Student: The target is a MarR family winged helix-turn-helix transcriptional regulator from Rhodobacterales: MKVGQKMQSNFAAAILIEKIVRETYTKRSSTAIQPLQWSILRYLQRTPDAQCTMSMLANFLGLTHGPVVRAISTLVKRGLVEQTANLQDARSKTLTLTKAGHEALKLDPILGIASRIGSLPENDRQQFVKLVRSLAMYPVKEDLSENEVNTSN

The starting minibinder is: MSKEKEKKEKEEYRLHVVEYVYLAKIFYDFKQELKKNGSVDKKEFKELKKDFKSFLKRFKKFNKENGGKYDKLLKDIKKYYKSILNFKQ

The two are predicted to dock like this:
Amino acid sequence: MKVGQKMQSNFAAAILIEKIVRETYTKRSSTAIQPLQWSILRYLQRTPDAQCTMSMLANFLGLTHGPVVRAISTLVKRGLVEQTANLQDARSKTLTLTKAGHEALKLDPILGIASRIGSLPENDRQQFVKLVRSLAMYPVKEDLSENEVNTSN
Amino acid sequence: MSKEKEKKEKEEYRLHVVEYVYLAKIFYDFKQELKKNGSVDKKEFKELKKDFKSFLKRFKKFNKENGGKYDKLLKDIKKYYKSILNFKQ
């Protein structure tokens, strides 16, 4: 098995994934929704209400509090998201989409990527969706540096 | 608890959150499909129930291993799972 050759094609595939995502968000204006803001809107639409909190959102996105707080503040200012106090936990605020937030999501650029996935032959589409789930939720647990004994310094 | 064990626990928790949100997204899509088309793919919905049950079992184990630290979220997940089981398809 040629580990180095397999690693090169993995790197090329990762670059193409980045390119596809970047192209989705290429057009912007001062009133345009930013990529992180889109991620927040998508999260709030599909996540159970009990988990629409700052803490769970930050955990899901893999981000620290600061960037998420700033993005939420902007979305609230733009009227796309509301924050309300949680009476059972005064330190936790509930995040909800406004009517305008729901309308904005109808134009979500991620729908273009979803359409490209949908255009694959059905067997390939099903396998691709399974593999993306595996990459996102069950990362590979291989430690190649440990197997090689010579970890990089 | 060392920083290394706390960091590993937090990372594992995050992966469980990602899986929970993903499965919740699938159920949301089934609800939209029923509303739009009047029916849903029964085989795919059975697969969602199977996947959610598997996830719930793994999260229960993770929570027990951490002394019930995530009991509040576990209660929410169990309640959500009941709503999936009671879904009219």
């Amino acid at each position: 098995m040629k580990v180095g050759q397999k690693m090169q094609s993995n790197f090329a595939a990762a670059i193409l994934i980045e390119k596809i995502v970047r192209e989705t968000y290429t057009k912007r204006s001062s009133t345009a929704i930013q990529p992180l803001q889109w991620s927040i809107l998508r999260y709030l639409q599909r996540t159970p209400d009990a988990q629409c909190t700052m803490s769970m959102l930050a955990n899901f996105l893999g981000l620290t509090h600061g960037p998420v707080v700033r993005a939420i503040s902007t979305l609230v200012k733009r009227g796309l998201v509301e924050q309300t106090a949680n009476l059972q936990d005064a330190r936790s605020k509930t995040l909800t989409l406004t009517k305008a937030g729901h309308e904005a999501l109808k134009l979500d650029p991620i729908l273009g990527i979803a359409s490209r996935i949908g255009s694959l032959p059905e067997n390939d589409r099903q396998q691709f969706v399974k593999l993306v789930r595996s990459l996102a939720m069950y990362p590979v647990k291989e430690d190649l540096s440990e197997n090689e004994v010579n970890t990089s310094n | 608890m060392s920083k290394e064990k706390e960091k590993k626990e937090k990372e594992e928790y995050r992966l469980h959150v990602v899986e929970y949100v993903y499965l919740a997204k699938i159920f949301y899509d089934f609800k939209q499909e029923l509303k739009k088309n009047g029916s849903v793919d029964k085989k795919e919905f059975k697969e969602l129930k199977k996947d959610f049950k598997s996830f719930l079992k793994r999260f229960k184990k993770f929570n027990k291993e951490n002394g019930g630290k995530y009991d509040k979220l576990l209660k929410d997940i169990k309640k959500y799972y009941k709503s999936i089981l009671n879904f009219k398809q």

Where do they meet?

Tutor: The site includes the target's helical residues Tyr43, Arg46, Met56, Asn59, Phe60, Arg133 and Met137, and its loop residues Pro48, Gln51 and Tyr138. The binder's first helix makes most of the contacts, helped by the second and third. All structures and binding outcomes here are computed predictions, not laboratory measurements.

Student: The binder's Tyr28 rests against the target's Arg46. What does Tyr28 to Arg do?

Tutor: Predicted affinity is about the same, so Tyr28 stays. The arginine still lies against Arg46 and hydrogen-bonds to the backbone of the target's Gln45, a gain perhaps offset by pairing like charges.

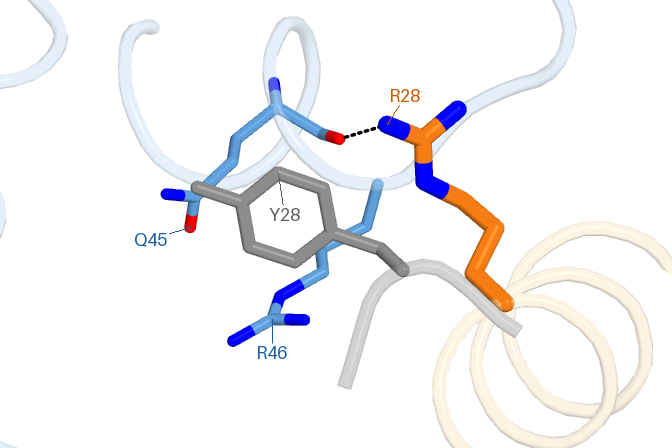
Tyr28 to Arg near Gln45 and Arg46, with the old side chain gray, the new one orange and the target's residues blue. These views use one predicted model apiece and draw its polar contacts as dashes; the text goes by what most predictions agree on, which may be fewer bonds.

Student: Val21, on the first helix, touches the target's Tyr43 and Phe60. How about Val21 to Tyr?

Tutor: That is expected to reduce affinity. Tyrosine reaches the same rings, but may be too bulky to fit comfortably against them.

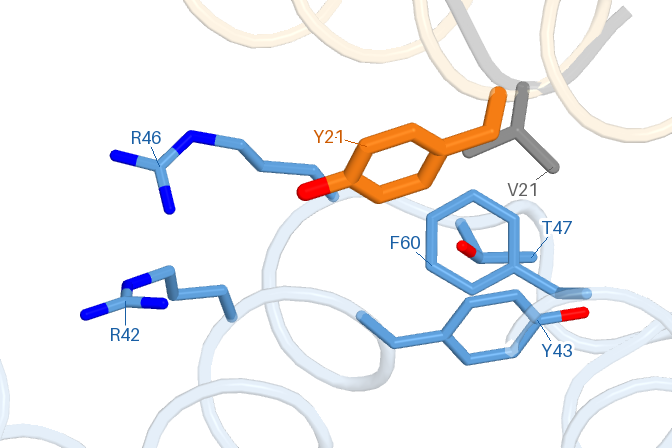
Val21 to Tyr beside the target's Tyr43, Arg46 and Phe60.

Student: And Val21 to Trp, against those same rings?

Tutor: Predicted affinity falls sharply, and the binder can no longer be placed with confidence. Both results suggest limited room here, so valine stays.

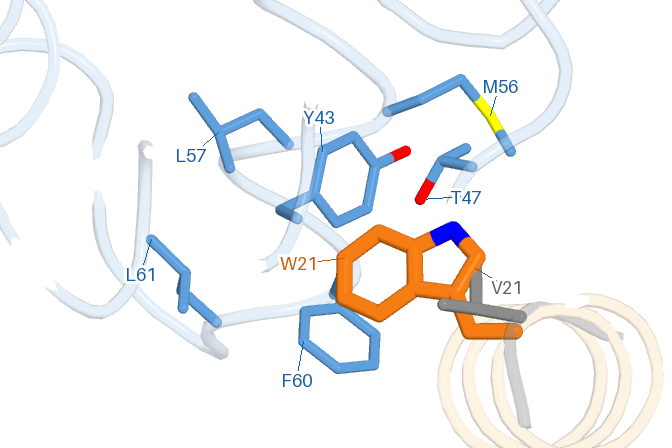
Val21 to Trp, overlaid on the earlier design's pose, near the target's Tyr43, Met56 and Phe60.

Student: The binder's Tyr13 leans on the target's Asn59. What happens with Tyr13 to Trp?

Tutor: Predicted affinity hardly moves. The larger ring meets the target's Met56 instead, apparently an even trade.

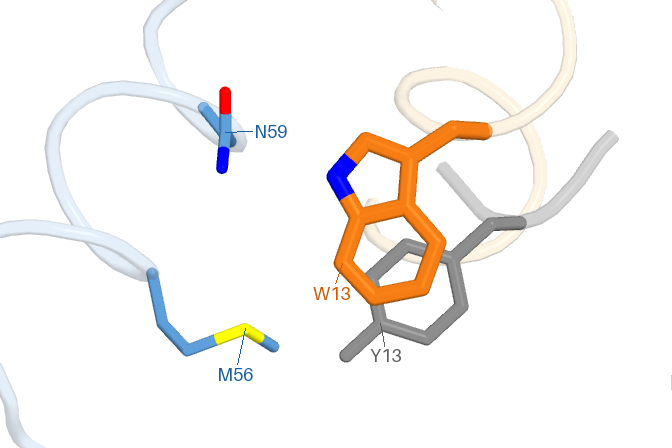
Tyr13 to Trp by the target's Met56 and Asn59.

Student: What about Tyr13 to Phe, at that same contact with Asn59?

Tutor: This edit is expected to enhance affinity, and the candidate becomes the best design so far. Phenylalanine still leans on Asn59, while the binder's Arg58 stops packing against the target's Tyr138. The hydroxyl seems dispensable, but the contacts don't explain the gain.

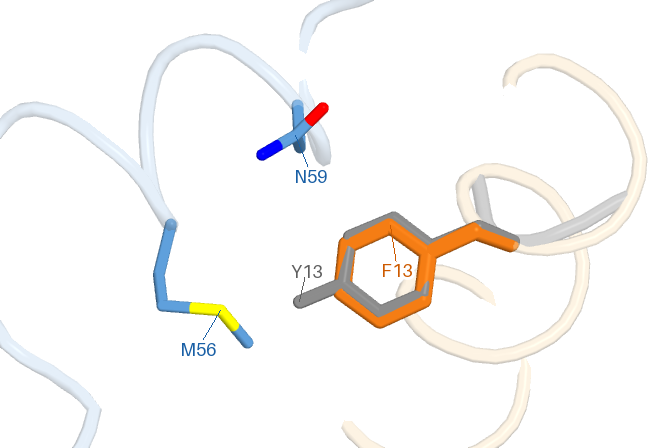
Tyr13 to Phe by the target's Met56 and Asn59.

Student: With Phe13 in place, the next edit is Glu12 to Gln. The binder's Glu12 has no lasting contact with the target.

Tutor: Predicted affinity is essentially unchanged. Glutamine finds no steady partner either, which probably explains why removing the charge matters little.

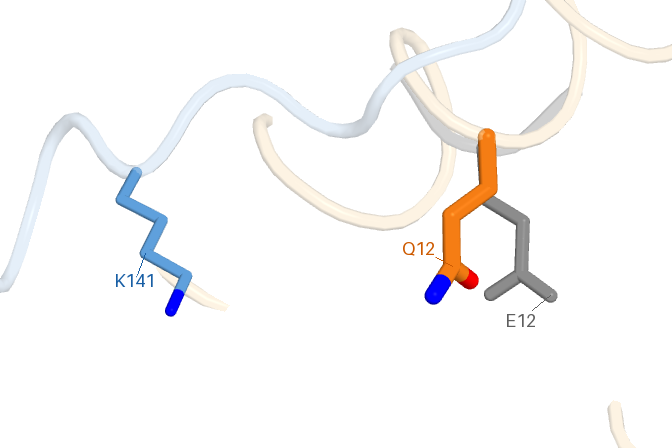
Glu12 to Gln, with the target's Lys141.

Student: Asp76, on the third helix, hydrogen-bonds to the target's Gln51. How does Asp76 to His fare?

Tutor: Predicted affinity falls, so aspartate stays. Histidine rests on the target's Ala50 and gives up the hydrogen bond, which that small nonpolar contact probably cannot replace.

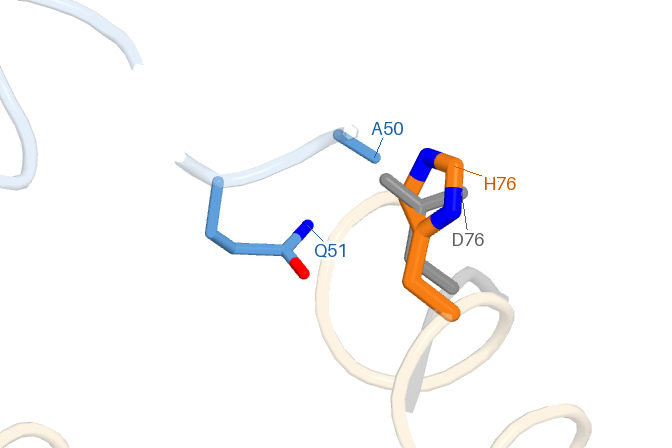
Asp76 to His near the target's Ala50 and Gln51.

Student: The binder's Glu19 forms a salt bridge with the target's Arg133 and touches its Met137. What comes of Glu19 to Arg?

Tutor: Little change in affinity is expected. The salt bridge goes, but arginine keeps touching Met137 and hydrogen-bonds to its backbone. The binder's Arg14 and Arg58 also gain hydrogen bonds, to the target's Phe60 backbone and Tyr138 respectively, possibly compensating.

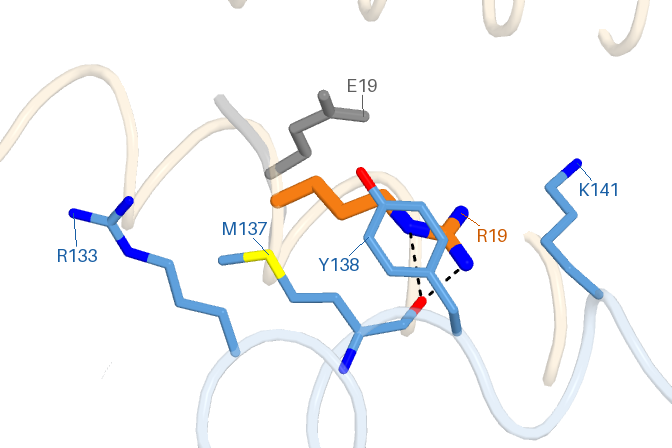
Glu19 to Arg among the target's Arg133, Met137 and Tyr138.

Student: The binder's Glu11 only grazes the target's Lys141. And Glu11 to Asp?

Tutor: Predicted affinity holds level. The shorter acid has no steady contact, suggesting that the original touch contributes little.

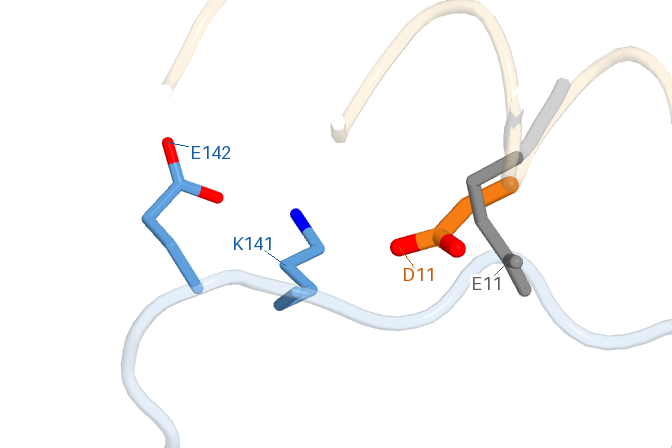
Glu11 to Asp, with the target's Lys141 and Glu142.

Student: Back to Glu19, with its salt bridge to Arg133 and contact with Met137. What does Glu19 to Leu do?

Tutor: It leaves predicted affinity about where it is. Leucine keeps only the Met137 contact. Both replacements lose the salt bridge without a clear cost, so it appears optional, though Glu19 stays.

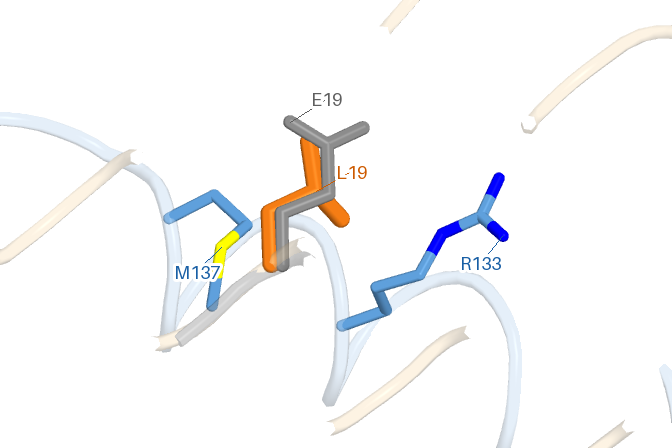
Glu19 to Leu beside the target's Arg133 and Met137.

Student: What about Glu12 to Lys, where the glutamate has no regular partner on the target?

Tutor: Predicted affinity is similar. Lysine also makes no lasting contact, so this position seems indifferent to charge.

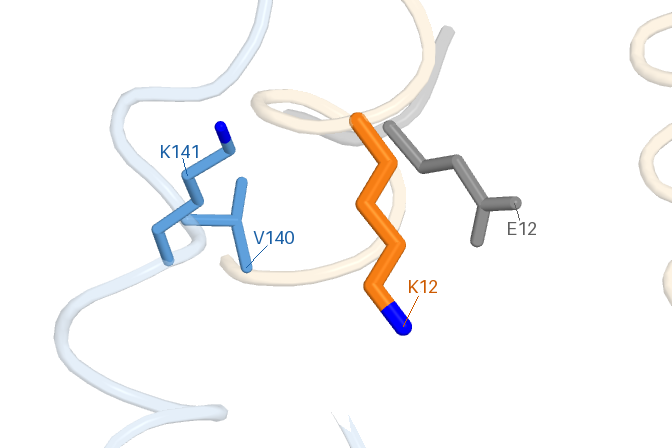
Glu12 to Lys, with the target's Val140 and Lys141.

Student: In the best design so far, Tyr28 lies against the target's Gln45 and Arg46. How about Tyr28 to Phe?

Tutor: No real shift in affinity is predicted. Phenylalanine keeps the Arg46 contact without Gln45, so the hydroxyl probably adds little.

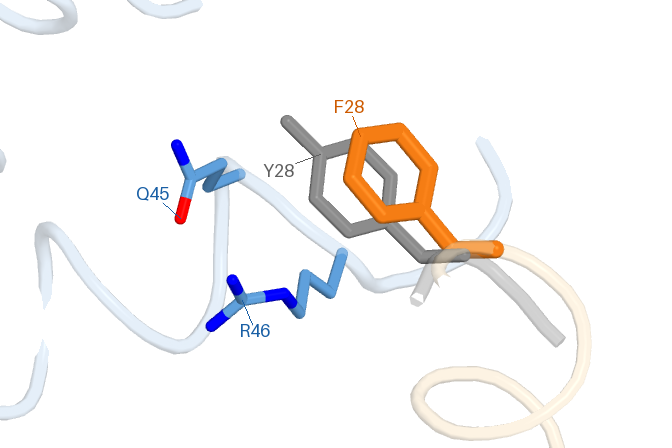
Tyr28 to Phe near the target's Gln45 and Arg46.

Student: Leu73, on the third helix, nestles against the target's Gln51 and Met56. What follows from Leu73 to Gln?

Tutor: Predicted affinity drops steeply, so leucine stays. Glutamine scarcely reaches either residue. The binder's Phe13 picks up Met56, but its Tyr20 loses a hydrogen bond to Gln51 and its Tyr28 loses contact with Arg46. Leucine's nonpolar packing probably helps seat the wider interface.

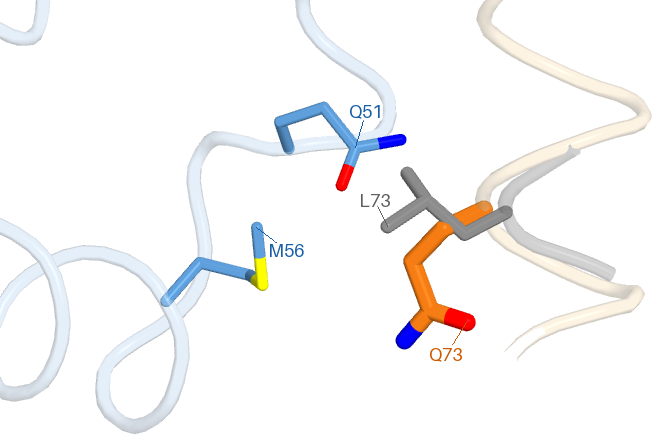
Leu73 to Gln beside the target's Gln51 and Met56.

Student: Lys25, on the first helix, sits against the target's Arg46. What happens with Lys25 to Phe?

Tutor: Predicted affinity rises greatly, making this candidate the best design so far. The ring contacts the target's Tyr43 and Phe60 as well as Arg46, and the binder's Val17 now reaches the target's Asn59. The edit likely both fills an aromatic patch and removes a positive charge from beside another.

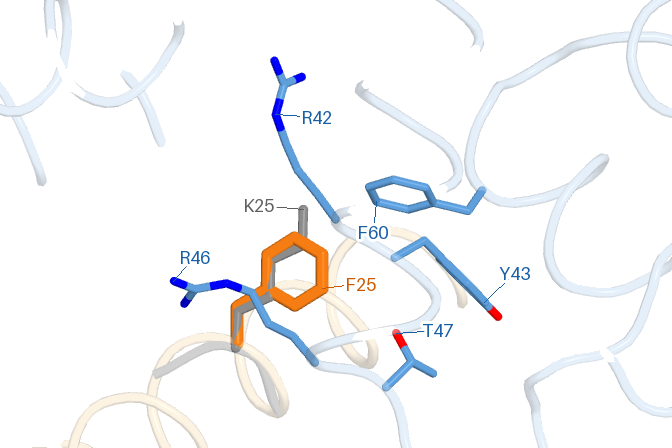
Lys25 to Phe among the target's Tyr43, Arg46 and Phe60.

Student: Now the design carries Phe13 and Phe25. Its Arg14 touches the target's Asn59 and Gly62. How does Arg14 to Gln fare?

Tutor: Predicted affinity barely changes. Glutamine still touches Asn59 and hydrogen-bonds to the target's backbone at Asn59 and Phe60, perhaps balancing the lost Gly62 contact.

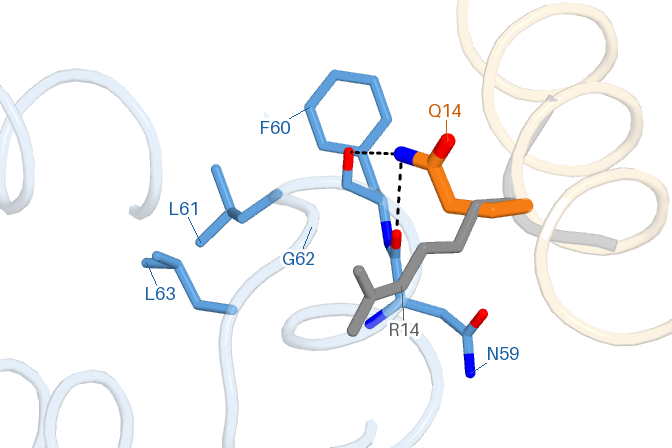
Arg14 to Gln near the target's Asn59, Phe60 and Gly62.

Student: The binder's Val18 just brushes the target's Phe60, Ala136 and Met137. And Val18 to Arg?

Tutor: Affinity is expected to stay much the same. Arginine lies against Met137 and hydrogen-bonds to the Ala136 backbone, but the binder's Phe25 loses contact with Phe60, which may cancel any benefit.

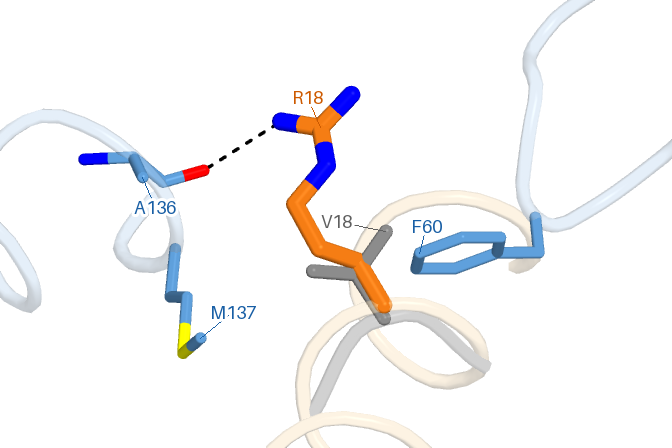
Val18 to Arg by the target's Phe60, Ala136 and Met137.

Student: The binder's Asp29 makes a salt bridge with the target's Arg46. What does Asp29 to Glu do?

Tutor: Predicted affinity remains comparable. The longer acid keeps the bridge, so either length seems to serve, although the binder's Arg14 slips off the target's Gly62.

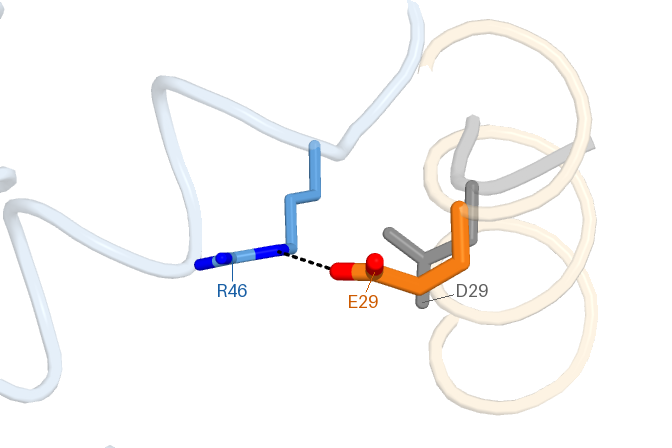
Asp29 to Glu beside the target's Arg46.

Student: Which design comes out best overall?

Tutor: The one carrying just Tyr13 to Phe and Lys25 to Phe. Its predicted affinity is far above the start's, and its interface is modelled with confidence. Its sequence is: MSKEKEKKEKEEFRLHVVEYVYLAFIFYDFKQELKKNGSVDKKEFKELKKDFKSFLKRFKKFNKENGGKYDKLLKDIKKYYKSILNFKQ

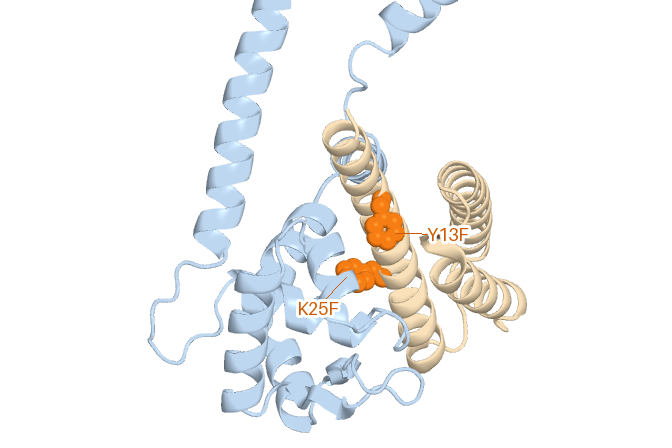
The final complex, with the target pale blue, the binder pale orange and the side chains that differ from the start as orange spheres.

Student: So what does this target want from a binder?

Tutor: The predictions favor nonpolar side chains of the right size around the target's Tyr43, Met56 and Phe60. On the binder, that means an aromatic ring at position 25, a compact valine at 21 and leucine at 73. Phenylalanine is also preferred at 13, against the target's Asn59.

Among polar contacts, they favor keeping the binder's Asp76 hydrogen-bonded to the target's Gln51. Either acid suits position 29 opposite the target's Arg46, though removing that charge is untested. Binder positions 11, 12, 14, 18, 19 and 28 tolerate the replacements tried, and new backbone hydrogen bonds bring no clear predicted gain.

The choices to avoid, by these predictions, are large rings at 21, lysine at 25, a polar side chain like glutamine at 73 and histidine at 76.